# Antibody Fv edits against a DNA-binding XRE family transcriptional regulator

The target was a DNA-binding XRE family transcriptional regulator from Flavobacteriaceae.

Target sequence: MEILRLKDILKSKGITGKDLAEKVDVTPASISNIVQGNSFPKPELLLKISDVLDVDVRELFFPTKDFTPLNGFIEINNEVHRVKSLDDLKRIINIISPTK

Starting Fv, numbered sequentially along each chain: VH: QVQLQQSGPELVRPGASVKMSCKASGYSSTRLKIHWVKQRPGQALEWIGMIRRLFDDTTLNQKFRGKATLNVDKSSNTAYMQLSSLTSEDSAVYYCARLAWNHKYWGQGTTLTVSS VL: DIQMTQSPASLSASVGETVTITCRASENVGHSLTWYQQKQGKSPQLLVYNANNLAEGVPSRFSGSGSGTQFSLKINSLQPEDFGGYFCQHSKPGWGTFGGGTKLEVK

Computed backbone of the complex, before any changes:
Amino acid sequence: MEILRLKDILKSKGITGKDLAEKVDVTPASISNIVQGNSFPKPELLLKISDVLDVDVRELFFPTKDFTPLNGFIEINNEVHRVKSLDDLKRIINIISPTK
Amino acid sequence: QVQLQQSGPELVRPGASVKMSCKASGYSSTRLKIHWVKQRPGQALEWIGMIRRLFDDTTLNQKFRGKATLNVDKSSNTAYMQLSSLTSEDSAVYYCARLAWNHKYWGQGTTLTVSS
Amino acid sequence: DIQMTQSPASLSASVGETVTITCRASENVGHSLTWYQQKQGKSPQLLVYNANNLAEGVPSRFSGSGSGTQFSLKINSLQPEDFGGYFCQHSKPGWGTFGGGTKLEVK
């Protein structure tokens, strides 16, 4: 089960699993197993991975909630509406289309 | 945006000590990790050491044991380096840096002049 | 300690020429090799990380290559702004030493 978003982070940083393994002093097979969700790193290794990749340890995980926080603005009829959640979007949709 | 702001130039006498600072902004204090580097005029960069909050550890180049002491103030997100028993060989520009894998952030440097 | 041997120490070239700078590590450092540019009086600037990855904003005329113990920085078609200092750094296992540097001067 993939619980870590390590594959995506490695791709975005231009780092191979082999390079990461070398930096944290484990085998490439160990990193491959962690990336694929076949094993989970000990706390010390998890922190070393976060340090080498220059990310908060929390960023190593997939979110467990359905939505990420929204933050934006929508202008309707010359009024600005702050959007901070999916419920805010639903409310704004009802403004545009009030009939049910 | 990560930024490293170093303290101003220092003019000191031989035998004295000096303490210079490196204030980090744009990332969490729990991830404070600062390398210190020496560069004499016209010479190569020389790694002094690293201080890291995440593991509460310090690593020094053996050449600088007894010369350099690294500390961090967690409340101000500021790293410090103290150089002791100063000689003319310590006259250099000193950089602090965060040396992440694909991003390198350098301070502007602190010039130290040791003169009698 | 892993020693970094950089060559040449100085190099004269003209605008439009292609130059190559090399670094040799005393031990295998894999791909853990960084190239910097440093203008006089300025802090170092990243050119290449992990041996062959160009840093953001670095012109494509720069390229890094190599692995293990032998590394090169190549600059195609030199521009006036390319003159200055260049040096490498390894970062294995968790700290690094720097190469001695190469001063690239206009001929």

All structures and binding effects were predicted computationally rather than measured.

## CDR-H2, CDR-H3 and CDR-L3

The first candidate, heavy F55Y, was predicted to perform worse than the starting design, which remained the parent sequence. The edit added a hydroxyl to an aromatic ring in CDR-H2. Neither version could be placed reliably on the target, so no contact accounted for the difference.

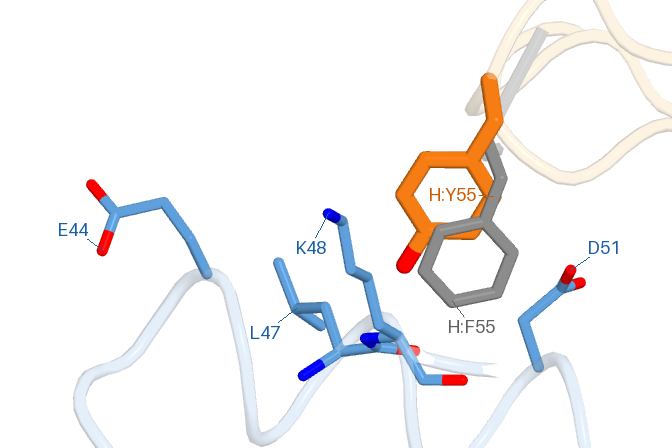
Heavy F55Y near target Glu44, Leu47, Lys48 and Asp51, with the earlier binder laid onto the new pose (old side chain gray, new orange, target residues blue). Throughout, dashed lines are the polar contacts of just the one model drawn; only those that persist from model to model count as bonds in the text.

With heavy L54E and light S91D together, predicted binding was weaker than that of the parent sequence. The pair put acidic side chains into CDR-H2 and CDR-L3. The binding mode remained uncertain, the edits' effects could not be separated, and neither was kept.

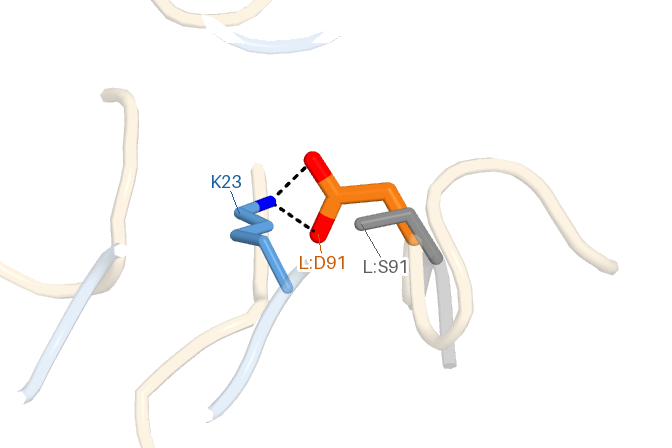
Light S91D near target Lys23, with the earlier binder laid onto the new pose.

Heavy W101L was predicted to bind far more strongly than the parent sequence. With tryptophan at this CDR-H3 position, the Fv had no well-defined placement. With leucine it had one, and the new side chain rested against target Lys13, Ile15 and Leu53. These residues offered a nonpolar surface, including the hydrocarbon stem of the lysine, that probably accommodated a compact branched side chain better than a broad indole. This candidate became the parent sequence.

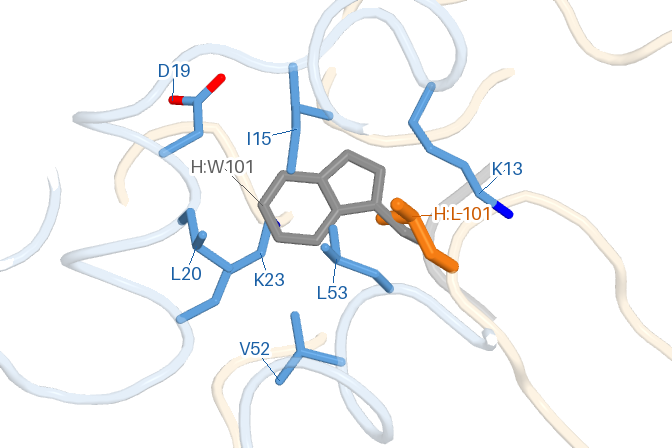
Heavy W101L among target Lys13, Ile15, Asp19, Leu20, Lys23, Val52 and Leu53.

For light S91D, now made alone, the predicted advantage went to the candidate. Neither serine nor aspartate at this CDR-L3 position touched the target consistently, so direct contacts did not explain the gain. A longer-range attraction to the target's lysines was one possibility. The edit was carried forward.

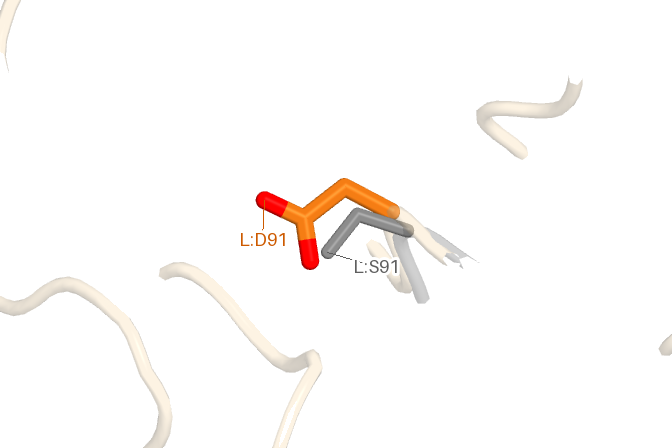
Light S91D, with no target residue close enough to be drawn.

## CDR-L1 and the heavy-chain loops

Combining heavy N102D with light S32H brought essentially no predicted change from the parent sequence. In CDR-H3, Asn102 had hydrogen-bonded to target Lys13. The aspartate formed a salt bridge there but also approached the like charge of target Asp54. In CDR-L1, Ser32 had hydrogen-bonded to target Lys23, whereas histidine lay against target Asp19, Glu22 and Lys23 and hydrogen-bonded to the latter two.

Light Asp91 also gained a salt bridge to target Lys23, while light Asn50 lost its hydrogen bond to that lysine and light Pro93 left target Val52. Gains and losses may have cancelled, and neither edit was retained.

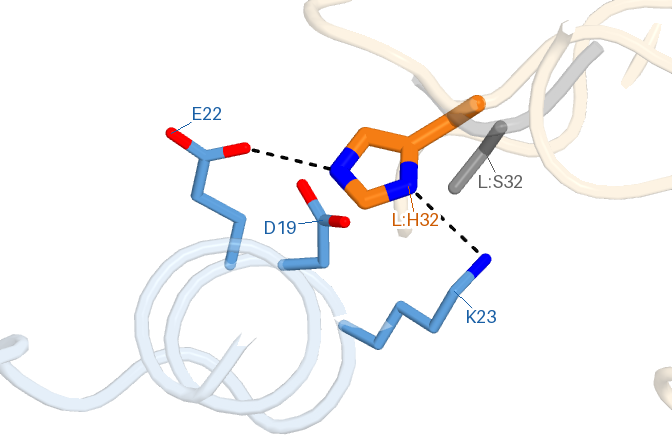
Light S32H beside target Asp19, Glu22 and Lys23.

Heavy F55L was predicted to underperform the parent sequence. Leucine still met the helical target residues Leu47 and Lys48, as phenylalanine had, but heavy Leu54 lost contact with target Asp51 and light Pro93 with target Val52. The larger, flatter ring may have seated the Fv better on this helix, and Phe55 was kept.

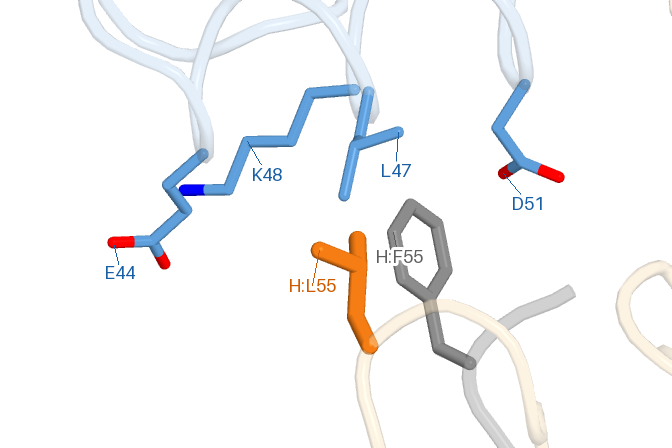
Heavy F55L beside target Glu44, Leu47, Lys48 and Asp51.

Heavy L101D performed far worse than the parent sequence in the prediction. The leucine's packing against target Lys13, Ile15 and Leu53 gave way to an unresolved binding mode. A short carboxylate offers little nonpolar surface and is costly to remove from water, which likely made it unsuitable here despite the nearby lysine. The edit was dropped.

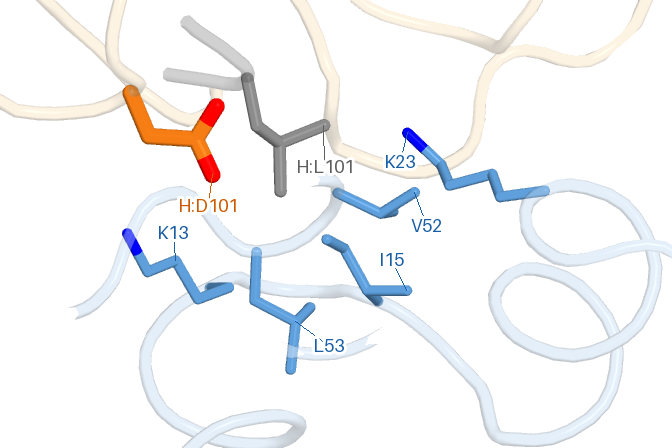
Heavy L101D near target Lys13, Ile15, Lys23, Val52 and Leu53.

With heavy K104H and light S32H together, binding was expected to be better than that of the parent sequence. Position 104 in CDR-H3 made no persistent target contact as either lysine or histidine. Light His32 again extended the serine's hydrogen bond to target Lys23 into packing along Asp19, Glu22 and Lys23, with hydrogen bonds to Glu22 and Lys23. Light Tyr49 came to rest on target Lys13 and light Asp91 paired with target Lys23, while light Pro93 lost contact with target Lys23 and Val52.

Histidine can both donate and accept hydrogen bonds, which plausibly suited this helix of mixed charge. Neither edit was tested alone, however, so the gain belonged to the pair. Both entered the parent sequence.

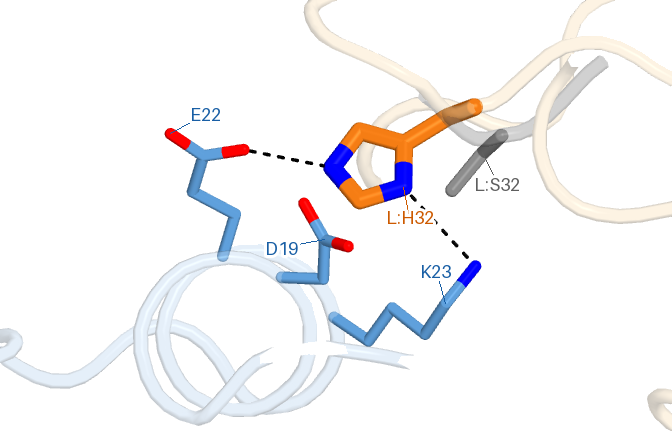
Light S32H against target Asp19, Glu22 and Lys23.

Heavy L101R was predicted to bind far more weakly than the parent sequence. As with aspartate, the Fv no longer had a dependable placement once leucine's contacts with target Lys13, Ile15 and Leu53 were removed. The failure of both charges suggested that the site needed nonpolar character, and arginine may also have been repelled by neighboring target lysines. Leu101 stayed.

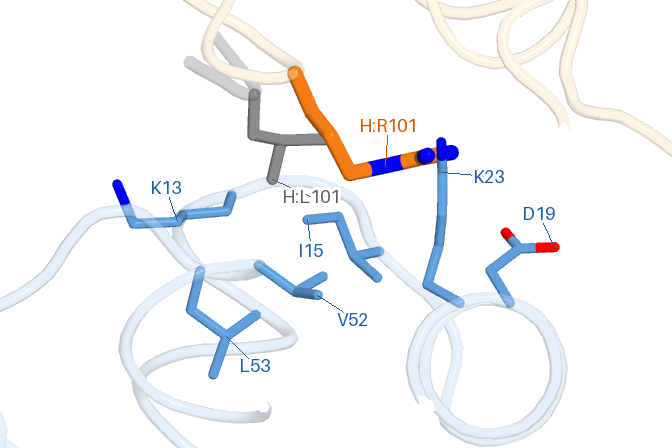
Heavy L101R near target Lys13, Ile15, Asp19, Lys23, Val52 and Leu53.

For heavy R31Q, the predicted comparison with the parent sequence was roughly a tie. Arg31 in CDR-H1 had formed a salt bridge with Asp54 in a target loop, whereas glutamine only grazed target Val55 and Asp56. The bridge thus appeared dispensable, perhaps because heavy Arg98 also paired with that aspartate. The edit was not adopted.

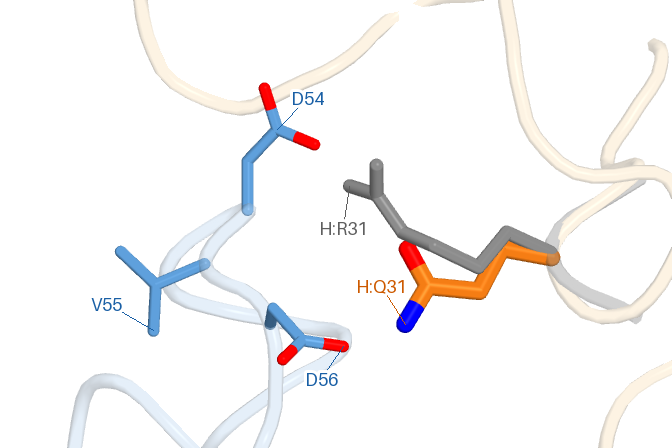
Heavy R31Q near target Asp54, Val55 and Asp56.

## The light-chain framework and CDR-L1

Light Y49L was a large predicted regression from the parent sequence. Although a framework residue, Tyr49 had lain against target Lys13 and hydrogen-bonded to its backbone. With leucine, the complex could not be modelled with confidence. Leucine has neither the reach nor the hydroxyl of tyrosine, and either loss could have mattered. Tyr49 was retained.

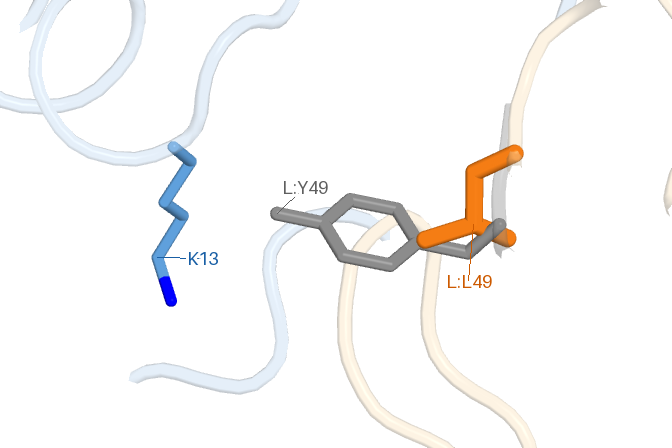
Light Y49L near target Lys13.

Light H31R was predicted to perform much like the parent sequence. His31 in CDR-L1 had packed against target Asp19 and hydrogen-bonded to it. Arginine kept the packing and made a salt bridge instead. Either polar partner seemed adequate, possibly because the added attraction was offset by ordering a long, flexible side chain. The parent sequence was unchanged.

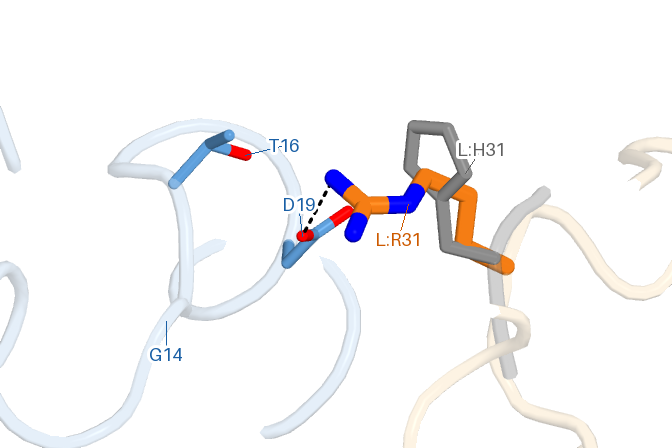
Light H31R near target Gly14, Thr16 and Asp19.

Light H32T was expected to perform worse than the parent sequence. Threonine touched only target Lys23, giving up histidine's hydrogen bonds and its contacts with target Asp19 and Glu22. Light Lys92 gained a salt bridge to target Glu22, but light Tyr49 no longer packed against target Lys13. Threonine was probably too short to span this stretch of helix, and it was not kept.

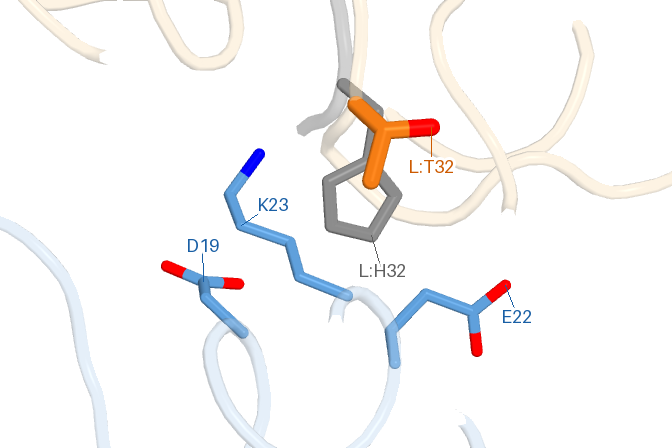
Light H32T beside target Asp19, Glu22 and Lys23.

For light H32Y, predicted binding was far poorer than that of the parent sequence. Tyrosine still lay against target Glu22 and Lys23, but hydrogen-bonded to Asp19 instead of to them. New hydrogen bonds linked heavy His103 to target Asp54 and light Asp91 to target Lys23, the latter involving backbone. However, heavy Leu101 lost contact with target Lys13 and Leu53, and heavy Asn102 lost its bond to Lys13. The longer side chain may have pushed CDR-H3 off its nonpolar site. His32 remained.

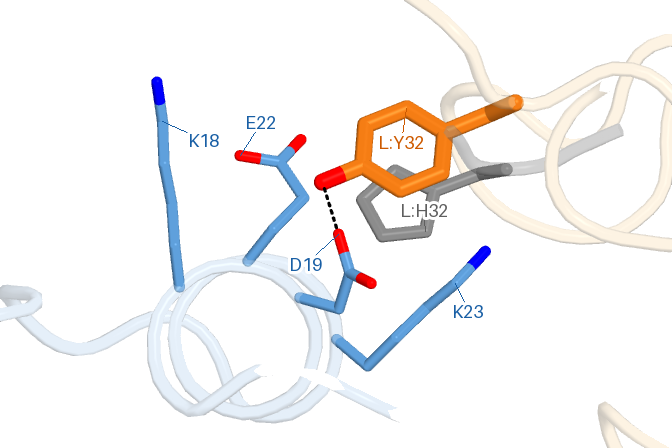
Light H32Y beside target Lys18, Asp19, Glu22 and Lys23.

## CDR-H3 and CDR-H2

Heavy L101E gave much weaker predicted binding than the parent sequence. Glutamate kept contact with target Ile15 and formed a salt bridge with Lys23, but left Lys13 and Leu53. Heavy Arg31 gained a hydrogen bond to the backbone of target Asp54, while heavy Asn102 lost its bond to target Lys13 and light His31 separated from target Asp19. The new ion pair apparently could not replace leucine's nonpolar fit, and the edit was discarded.

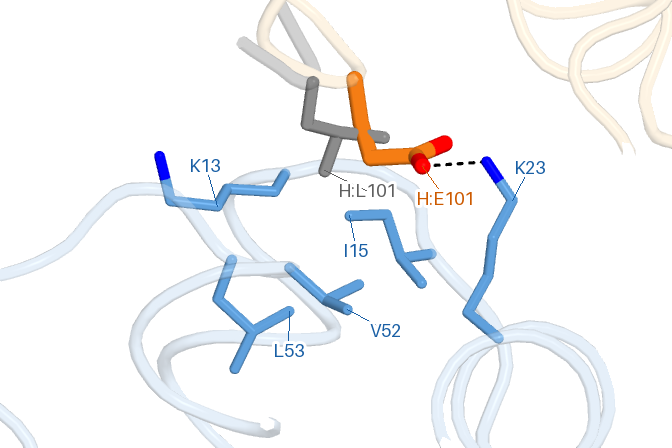
Heavy L101E among target Lys13, Ile15, Lys23, Val52 and Leu53.

For heavy F55P with heavy L101M, the predicted advantage lay overwhelmingly with the parent sequence. Proline made no lasting target contact where phenylalanine had covered Leu47 and Lys48. The Fv shifted, and methionine lay against target Ile15, Asp19, Leu20, Lys23 and Val52, with a backbone-to-backbone hydrogen bond to Val52, but no longer met Lys13 or Leu53.

Heavy Arg98 gained packing against target Asp54, and heavy Asn102 reached target Ile15 and the Lys13 backbone. Meanwhile, heavy Arg31 lost its salt bridge and heavy Leu54 left target Leu47 and Asp51. Disengagement of CDR-H2 may have outweighed methionine's new contacts, but neither edit could be blamed individually. Neither was kept.

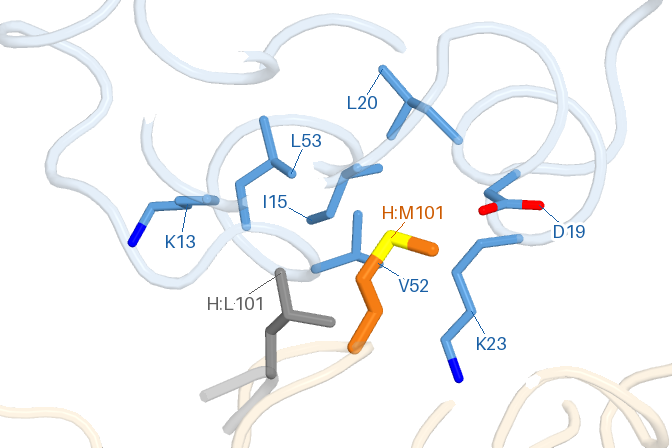
Heavy L101M among target Lys13, Ile15, Asp19, Leu20, Lys23, Val52 and Leu53.

## The assembled interface

The best design carried heavy W101L and K104H with light S32H and S91D. It had a confidently modelled interface and was predicted to bind far better than the starting Fv.

Final sequence: VH: QVQLQQSGPELVRPGASVKMSCKASGYSSTRLKIHWVKQRPGQALEWIGMIRRLFDDTTLNQKFRGKATLNVDKSSNTAYMQLSSLTSEDSAVYYCARLALNHHYWGQGTTLTVSS VL: DIQMTQSPASLSASVGETVTITCRASENVGHHLTWYQQKQGKSPQLLVYNANNLAEGVPSRFSGSGSGTQFSLKINSLQPEDFGGYFCQHDKPGWGTFGGGTKLEVK

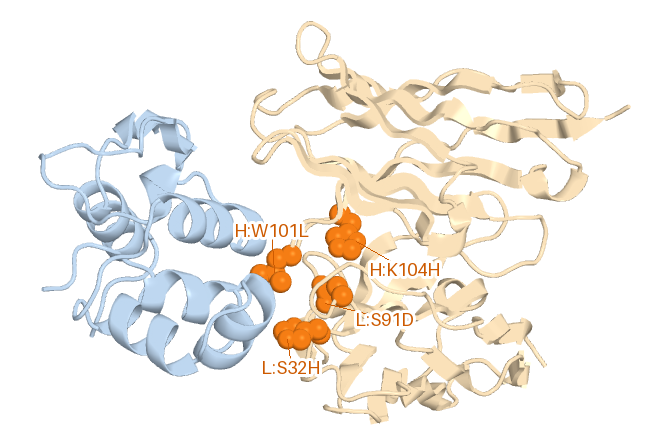
The final complex, with the target pale blue, the binder pale orange and side chains that differ from the start shown as orange spheres.

The predictions favored a compact nonpolar side chain, leucine, at heavy 101 against target Lys13, Ile15 and Leu53, supported by light Tyr49 at Lys13. On the helix bearing target Leu47 and Lys48, they preferred phenylalanine at heavy 55, next to heavy Leu54. Along target Asp19, Glu22 and Lys23, they favored histidine at light 32 and aspartate at light 91, and accepted histidine or arginine at light 31. Heavy Lys33 and Arg52 met target Asp51, and heavy Arg98 met Asp54, although these basic residues were never varied.

The predictions argued against tryptophan or a charged side chain at heavy 101, leucine at light 49 or heavy 55, and threonine or tyrosine at light 32. Overall, they favored preserving the nonpolar fit of CDR-H3 and the polar contacts around it, since a new salt bridge or hydrogen bond did not make up for disturbing them.